The starting design was a largely helical, 73-residue minibinder modelled against a B3 domain-containing protein from ginger, Zingiber officinale.

Target sequence: MPANDGEATPTVPEWVATLARPQLTGNDDEAIGVRFIASKRVENSDLVSQQNRLYLPTDFVAANLVCLLSMEERAMASLVGDICHPRKRSRTEAEEEKRRKRPKAAGREHGGLRVRVYARCGFVSYLWLTRWDGSGGTVIKGDELKLFRSWSDLKKGDKIDFWAFRSGGQLCFAIGRP

Starting binder: GNKRFYKRLKKFLLNDEHLDLLENDDPDEEEKEYLHREFKKLFKENGFFFYDFDDMDEFIRIMRRILRYFRNR

Predicted structure:
Amino acid sequence: MPANDGEATPTVPEWVATLARPQLTGNDDEAIGVRFIASKRVENSDLVSQQNRLYLPTDFVAANLVCLLSMEERAMASLVGDICHPRKRSRTEAEEEKRRKRPKAAGREHGGLRVRVYARCGFVSYLWLTRWDGSGGTVIKGDELKLFRSWSDLKKGDKIDFWAFRSGGQLCFAIGRP
Amino acid sequence: GNKRFYKRLKKFLLNDEHLDLLENDDPDEEEKEYLHREFKKLFKENGFFFYDFDDMDEFIRIMRRILRYFRNR
């Protein structure tokens, strides 16, 4: 038996298994099942209603999340290359040309990889996963994060776990207390 | 996807009986359980997979937070 399963892969909680069960129908034994991503304690910055972002610990993102993403998804979430160090964005004429050729893109508020995020009760929020270029932090953000917080009843010091699974090809997180 | 559910949820929370319960500082256990059953019907009818709350006080706190969200935008 692989030695690291005991520490790196806690048992999937019933609430997560219930949320993921419809996506596992149809004999998808090699498809991405429910995967543990990260744990953290809730900090005041996670609860502040004025800024809508939830930070994921970088070491967990590097170890457990990036490997689940396609190269296209990594590019969309800015998770390409060494994510442990900030990367100065290079301005080039190619980047300006691409910007001019793009259709009107989603606003910066909605940039990143689109994800579904389930609260423990099963309510889904539609959010974005992205790494910030400057700080290098990886966040889940978007207009519906206030709703996710409202459903989650989180308090400073609560331990929360991040789980991932696929639904119709889309990356989903289940985030909540164990 | 969520817009239709949130319209129905807002109507649910602003129902006169439900709102009176949520604004009561000390609803009795039967009232909380009634609201919880009606909420579970609403949630399930809209296609969500529901996992129950730890207790009725958690449920009431969450409903009050959602109601405040609707009133504050």

All structures and binding effects described here were computed rather than measured.

Hydrophobic side chains from the binder's first, third and fourth helices gathered around target Phe123, Leu147 and Trp151. A binder loop ran past target Cys121, while charged residues on the fourth helix faced target Asp153. Each variant was compared with its parent, the best design up to that point.

## Variant 1: F49M+Y51W+R61E

In the binder's loop, Phe49 rested on target Pro22, and Tyr51 touched target Glu14 and Trp15 while sharing a backbone hydrogen bond with Cys121. Binder Arg61 formed a salt bridge with target Asp153. Together, the mutations lowered predicted affinity and were dropped. No reliable pose emerged, though placing glutamate near Asp153 may have turned attraction into repulsion.

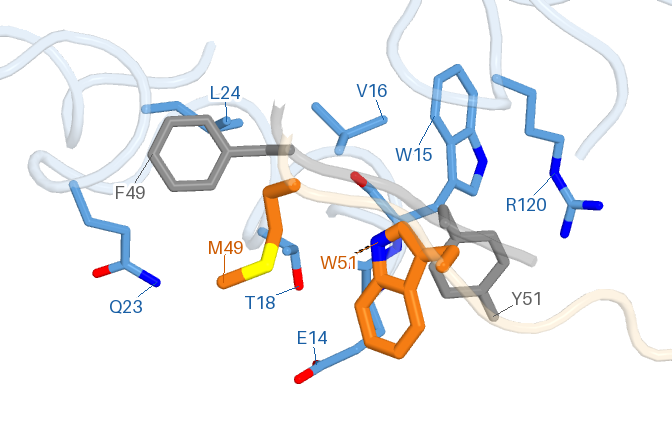
Y51W and F49M, with old side chains in gray, new ones in orange, and target residues including Glu14, Trp15 and Thr18 in blue. Only one of the repeated predictions is pictured each time, with dashes for its possible hydrogen bonds; the text follows the consensus of the predictions, so the two can differ.

## Variant 2: Y6L+Y51I+R65Y

Besides Tyr51, this variant replaced binder Tyr6, which touched target Phe123 and Leu147 and hydrogen-bonded to Trp151, and binder Arg65, which lay against target Ser150 and paired with Asp153. The modelled hold was looser, so the parent stayed. The binder could not be placed with confidence, leaving the loss of arginine's charge as just one possible cause.

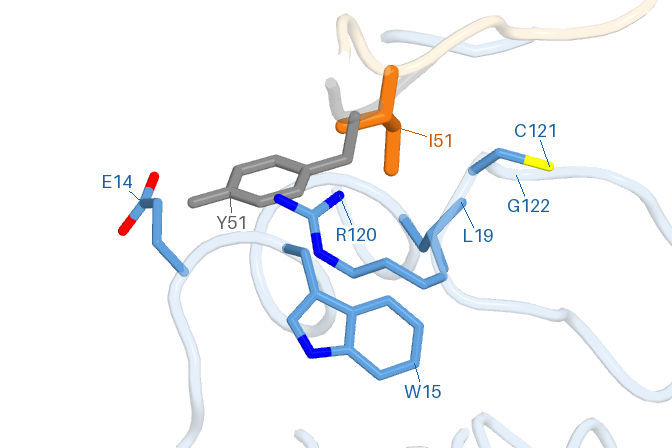
Y51I with target Glu14, Trp15 and Cys121.

## Variant 3: D20S+I62V

Binder Asp20, on the second helix, had no lasting target contact; Ile62, on the fourth, touched target Trp151 and Asp153. The prediction was better binding, and this variant became the parent. Val62 kept the Trp151 contact, and binder Tyr51 now reached target Thr18. The smaller valine may have eased the fit, but its effect was not separated from that of D20S.

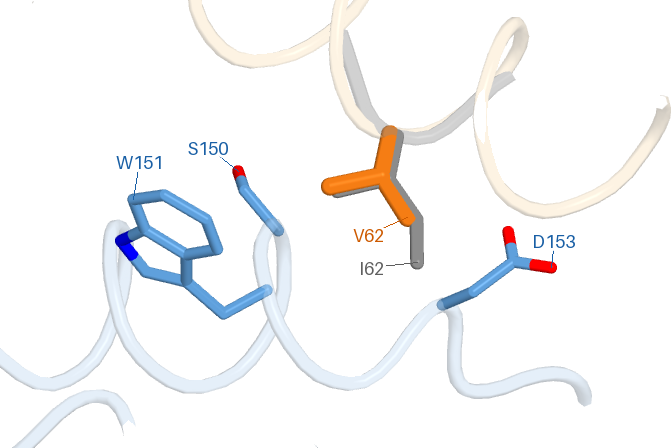
I62V with target Ser150, Trp151 and Asp153.

## Variant 4: R61L+R65M+Y69N

On the binder's fourth helix, Arg61 and Arg65 both paired with target Asp153, and Tyr69 leaned on target Leu147. Replacing them sharply reduced predicted affinity, and the parent was retained. With no dependable pose to inspect, a plausible reading is that the helix lost both charge pairing and hydrophobic contact.

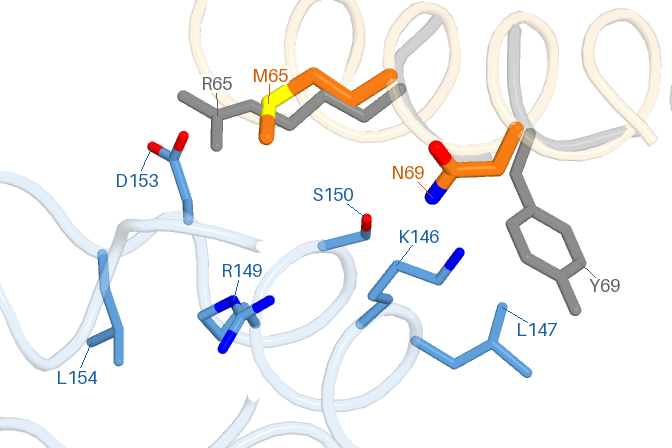
R65M and Y69N, overlaid on the parent's pose, with target Leu147, Ser150 and Asp153.

## Variant 5: N2V+Y51L+E58H

Binder Asn2 touched target Phe123 and hydrogen-bonded to the Val124 backbone. Tyr51 met target Trp15, Thr18 and Cys121, and binder Glu58 formed a salt bridge with target Arg177. The mutations left the computed grip weaker and were discarded. Val2 lay against target Tyr126, Leu51 touched Cys121 without the backbone bond, and His58 only grazed Asp153 and Arg177. Any of the lost polar links could have mattered.

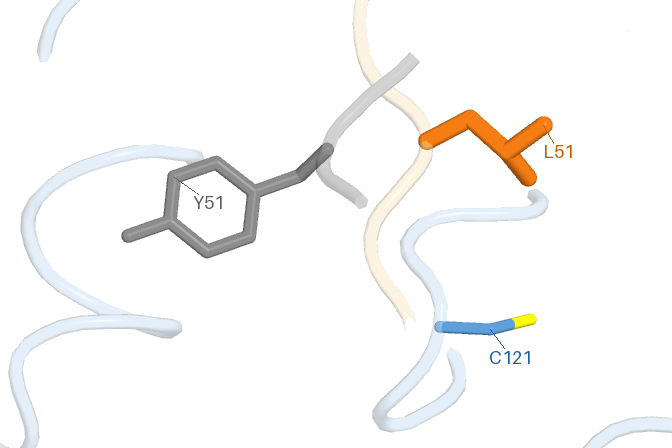
Y51L beside target Cys121, with the parent overlaid on the variant's pose.

## Variant 6: F49V

Phe49, in the binder's loop, had rested on target Pro22. The verdict was far better predicted binding, and F49V was carried forward. Val49 settled against target Leu19, while binder Arg65 gained a hydrogen bond to the backbone of target Leu154. A compact aliphatic side chain probably suited this helical surface better than a bulky ring.

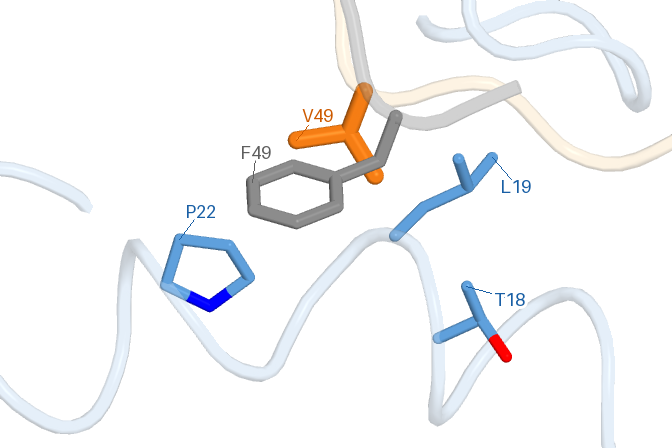
F49V with target Thr18, Leu19 and Pro22.

## Variant 7: L9I

Leu9, on the binder's first helix, contacted target Trp151. The mutation kept predicted affinity about the same and was not adopted. Ile9 merely brushed the ring and Arg65 lost its bond to Leu154, but binder Met63 and Ile66 gained contacts with target Trp151 and Ser150, respectively, perhaps in compensation.

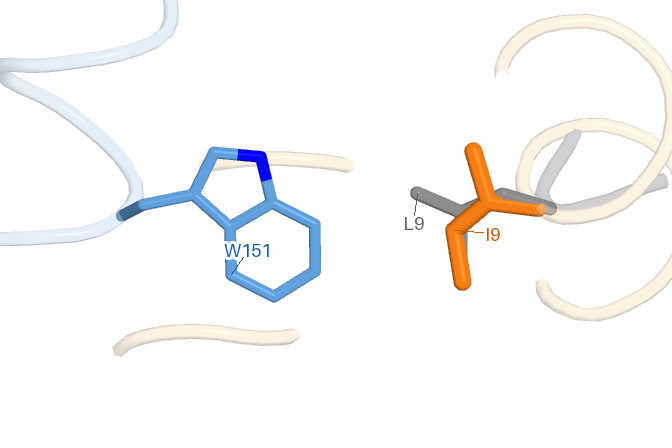
L9I with target Trp151.

## Variant 8: F48H+F53L+M63F

In the binder's loop, Phe48 covered target Phe123 and Val124, and Phe53 touched Cys121; on the fourth helix, Met63 skimmed target Trp151. The expected hold was far looser, so the parent stood. His48 kept only Phe123, Leu53 stayed on Cys121, and Phe63 met Trp151. Binder Asp54 also lost its salt bridge to target Arg120. A less securely seated loop may have outweighed the contacts gained elsewhere.

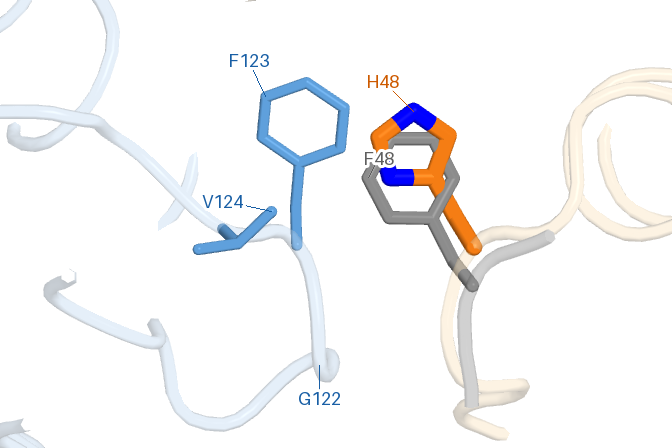
F48H with target Gly122, Phe123 and Val124.

## Variant 9: F5V+R65L

Binder Phe5 spanned target Phe123 and Trp151, while Arg65 engaged target Ser150, Asp153 and Leu154. Binding was predicted to be far worse, and neither mutation was kept. Val5 reached only Phe123. Leu65 still touched Ser150 and Asp153 but formed neither the salt bridge nor the hydrogen bond. Reduced aromatic packing and lost charge pairing were both plausible causes.

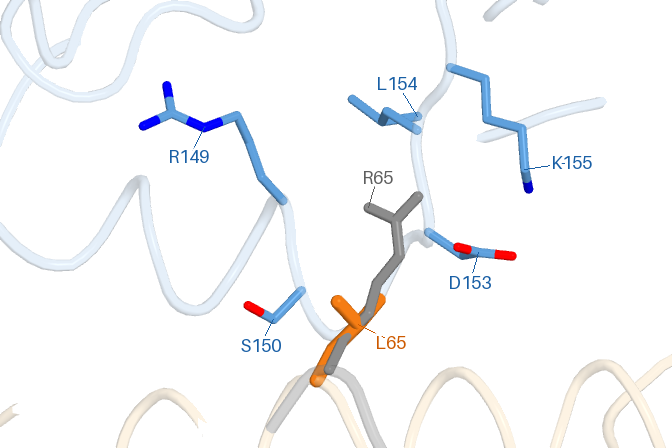
R65L with target Ser150, Asp153 and Leu154.

## Variant 10: Y6Q+F39L+I66V

Binder Tyr6 lay against target Phe123 and Leu147, while Phe39 on the third helix and Ile66 on the fourth touched target Trp151. The combination raised predicted affinity and became the parent. Gln6 kept the Leu147 contact and hydrogen-bonded to target Glu144. Leu39 and Val66 both held Trp151, with Val66 also touching Ser150. The new bond or the trimmer side chains may have helped, but no mutation was tested alone.

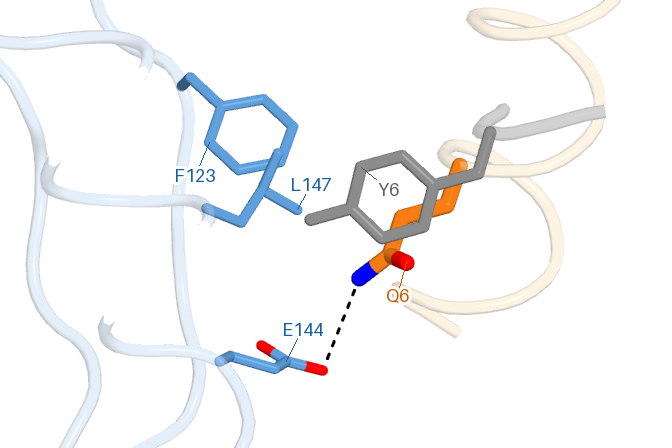
Y6Q with target Phe123, Glu144 and Leu147.

## Variant 11: N2E+R65K

Binder Asn2 bonded to the target's Val124 backbone and touched Tyr126; Arg65 bonded to the target's Ser150 backbone and paired with Asp153. The modelled hold remained much as it was, and the parent was kept. Both hydrogen bonds disappeared, but Glu2 still met Tyr126 and Lys65 preserved the salt bridge. This suggested that positive charge at position 65 mattered more than arginine itself.

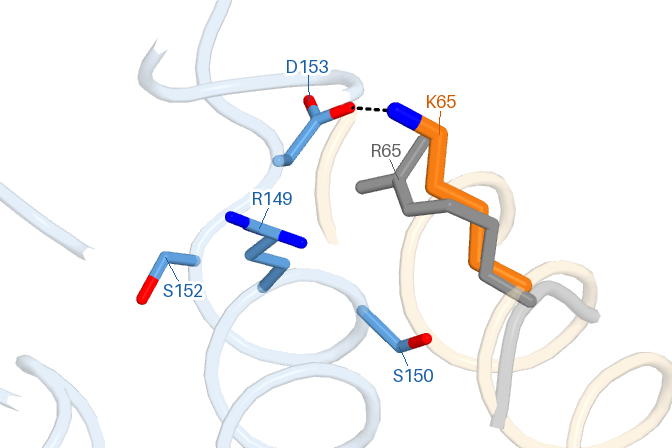
R65K with target Ser150 and Asp153.

## Variant 12: L9Y+R61T

Binder Leu9 nestled against target Phe123 and Trp151, and Arg61 paired with target Asp153. The prediction was much poorer binding, and the variant was set aside. Its placement was uncertain. Tyrosine may have crowded the aromatic patch, and threonine could not supply arginine's charge.

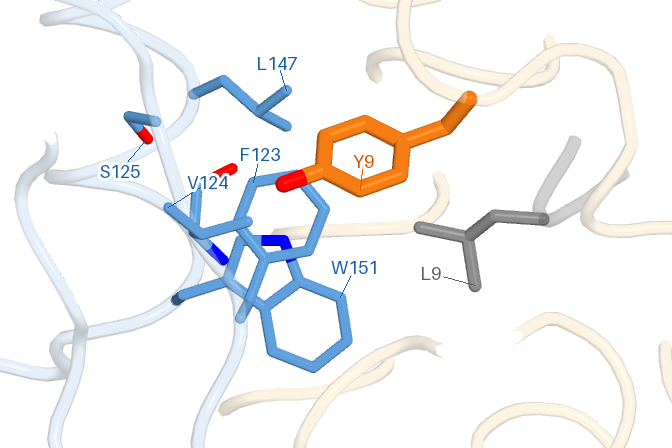
L9Y, overlaid on the parent's pose, with target Phe123, Leu147 and Trp151.

## Variant 13: K3R

Lys3, on the binder's first helix, made only glancing contact with target Glu144. K3R left predicted affinity essentially unchanged and was not retained. Arg3 found no steady partner, as might be expected at the edge of the interface.

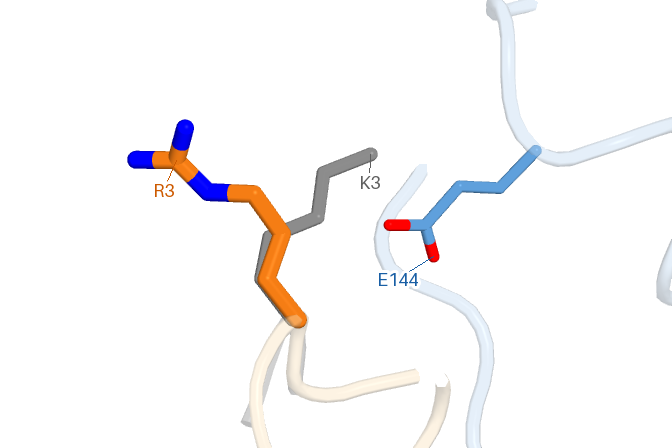
K3R with target Glu144.

## Variant 14: L9E+M63F+R65D

Binder Leu9 and Met63 both contacted target Trp151, with Leu9 also on Phe123, while Arg65 engaged target Ser150 and Asp153. The computed hold became far weaker, and the parent remained. No trustworthy pose was obtained, but carboxylates facing an aromatic patch and an aspartate would probably both be unfavorable.

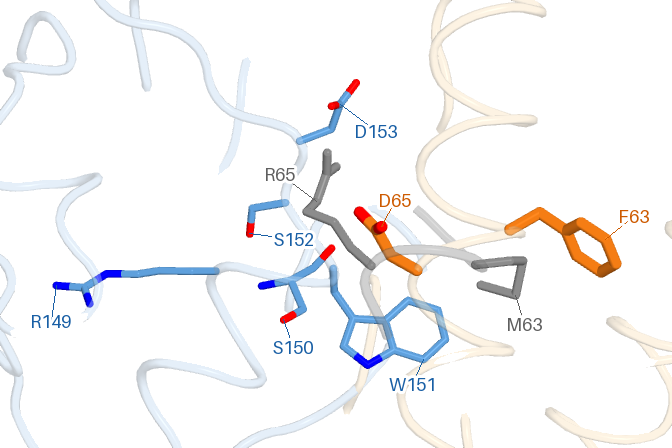
R65D and M63F, overlaid on the parent's pose, with target Ser150, Trp151 and Asp153.

## Variant 15: L9I+V49M

Binder Leu9 touched target Phe123 and Trp151, and Val49 by now lay against target Thr18, Leu19 and Pro22. The prediction showed no real difference in binding, so the parent stayed. Ile9 kept Trp151, and Met49 kept Leu19 and Pro22. Both positions apparently tolerated another nonaromatic, hydrophobic side chain.

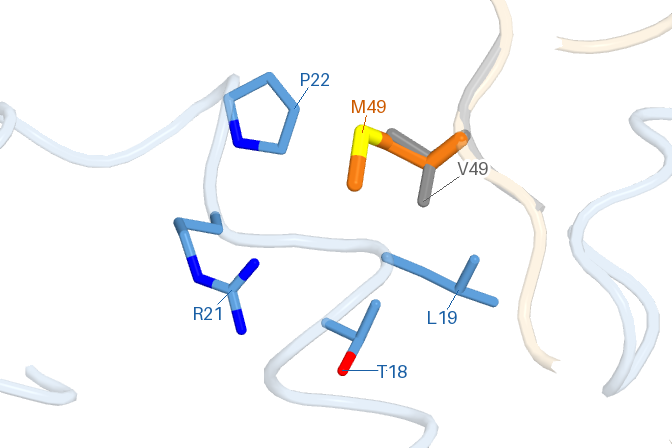
V49M with target Thr18, Leu19 and Pro22.

## What the predictions favored

The best design was variant 10, which carried Y6Q+D20S+F39L+F49V+I62V+I66V relative to the start. Its interface was confidently modelled, and it was predicted to bind far better than the starting design.

Final binder: GNKRFQKRLKKFLLNDEHLSLLENDDPDEEEKEYLHRELKKLFKENGFVFYDFDDMDEFIRVMRRVLRYFRNR

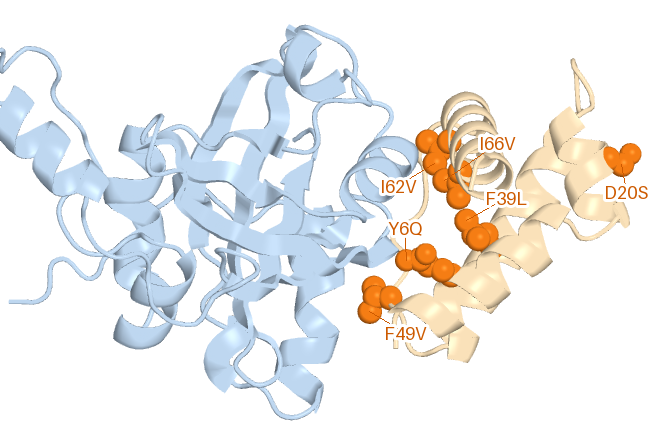
The final complex, with the target pale blue, the binder pale orange, and side chains that differ from the start as orange spheres.

The predictions favored a hydrophobic cradle for target Phe123 and Trp151, built from binder Phe5, Leu9, Leu39, Phe43, Val62, Met63 and Val66. Beside it, binder Gln6 bonded to target Glu144 and joined Tyr69 against target Leu147. Every improvement involved smaller side chains, but only valine at loop position 49, facing target Leu19, was shown to help by itself. Elsewhere in that loop, the favored design kept aromatic Phe48, Tyr51 and Phe53, with Tyr51 bonded through its backbone to target Cys121.

Opposite target Asp153, the predictions favored positive charge at binder positions 61 and 65, with lysine apparently acceptable at 65, while Glu58 paired with target Arg177. They argued against removing either positive charge, replacing Tyr51, shrinking Phe5, placing tyrosine or glutamate at position 9, or placing phenylalanine at 63. Each of those changes came with other mutations, so its individual cost remained an inference.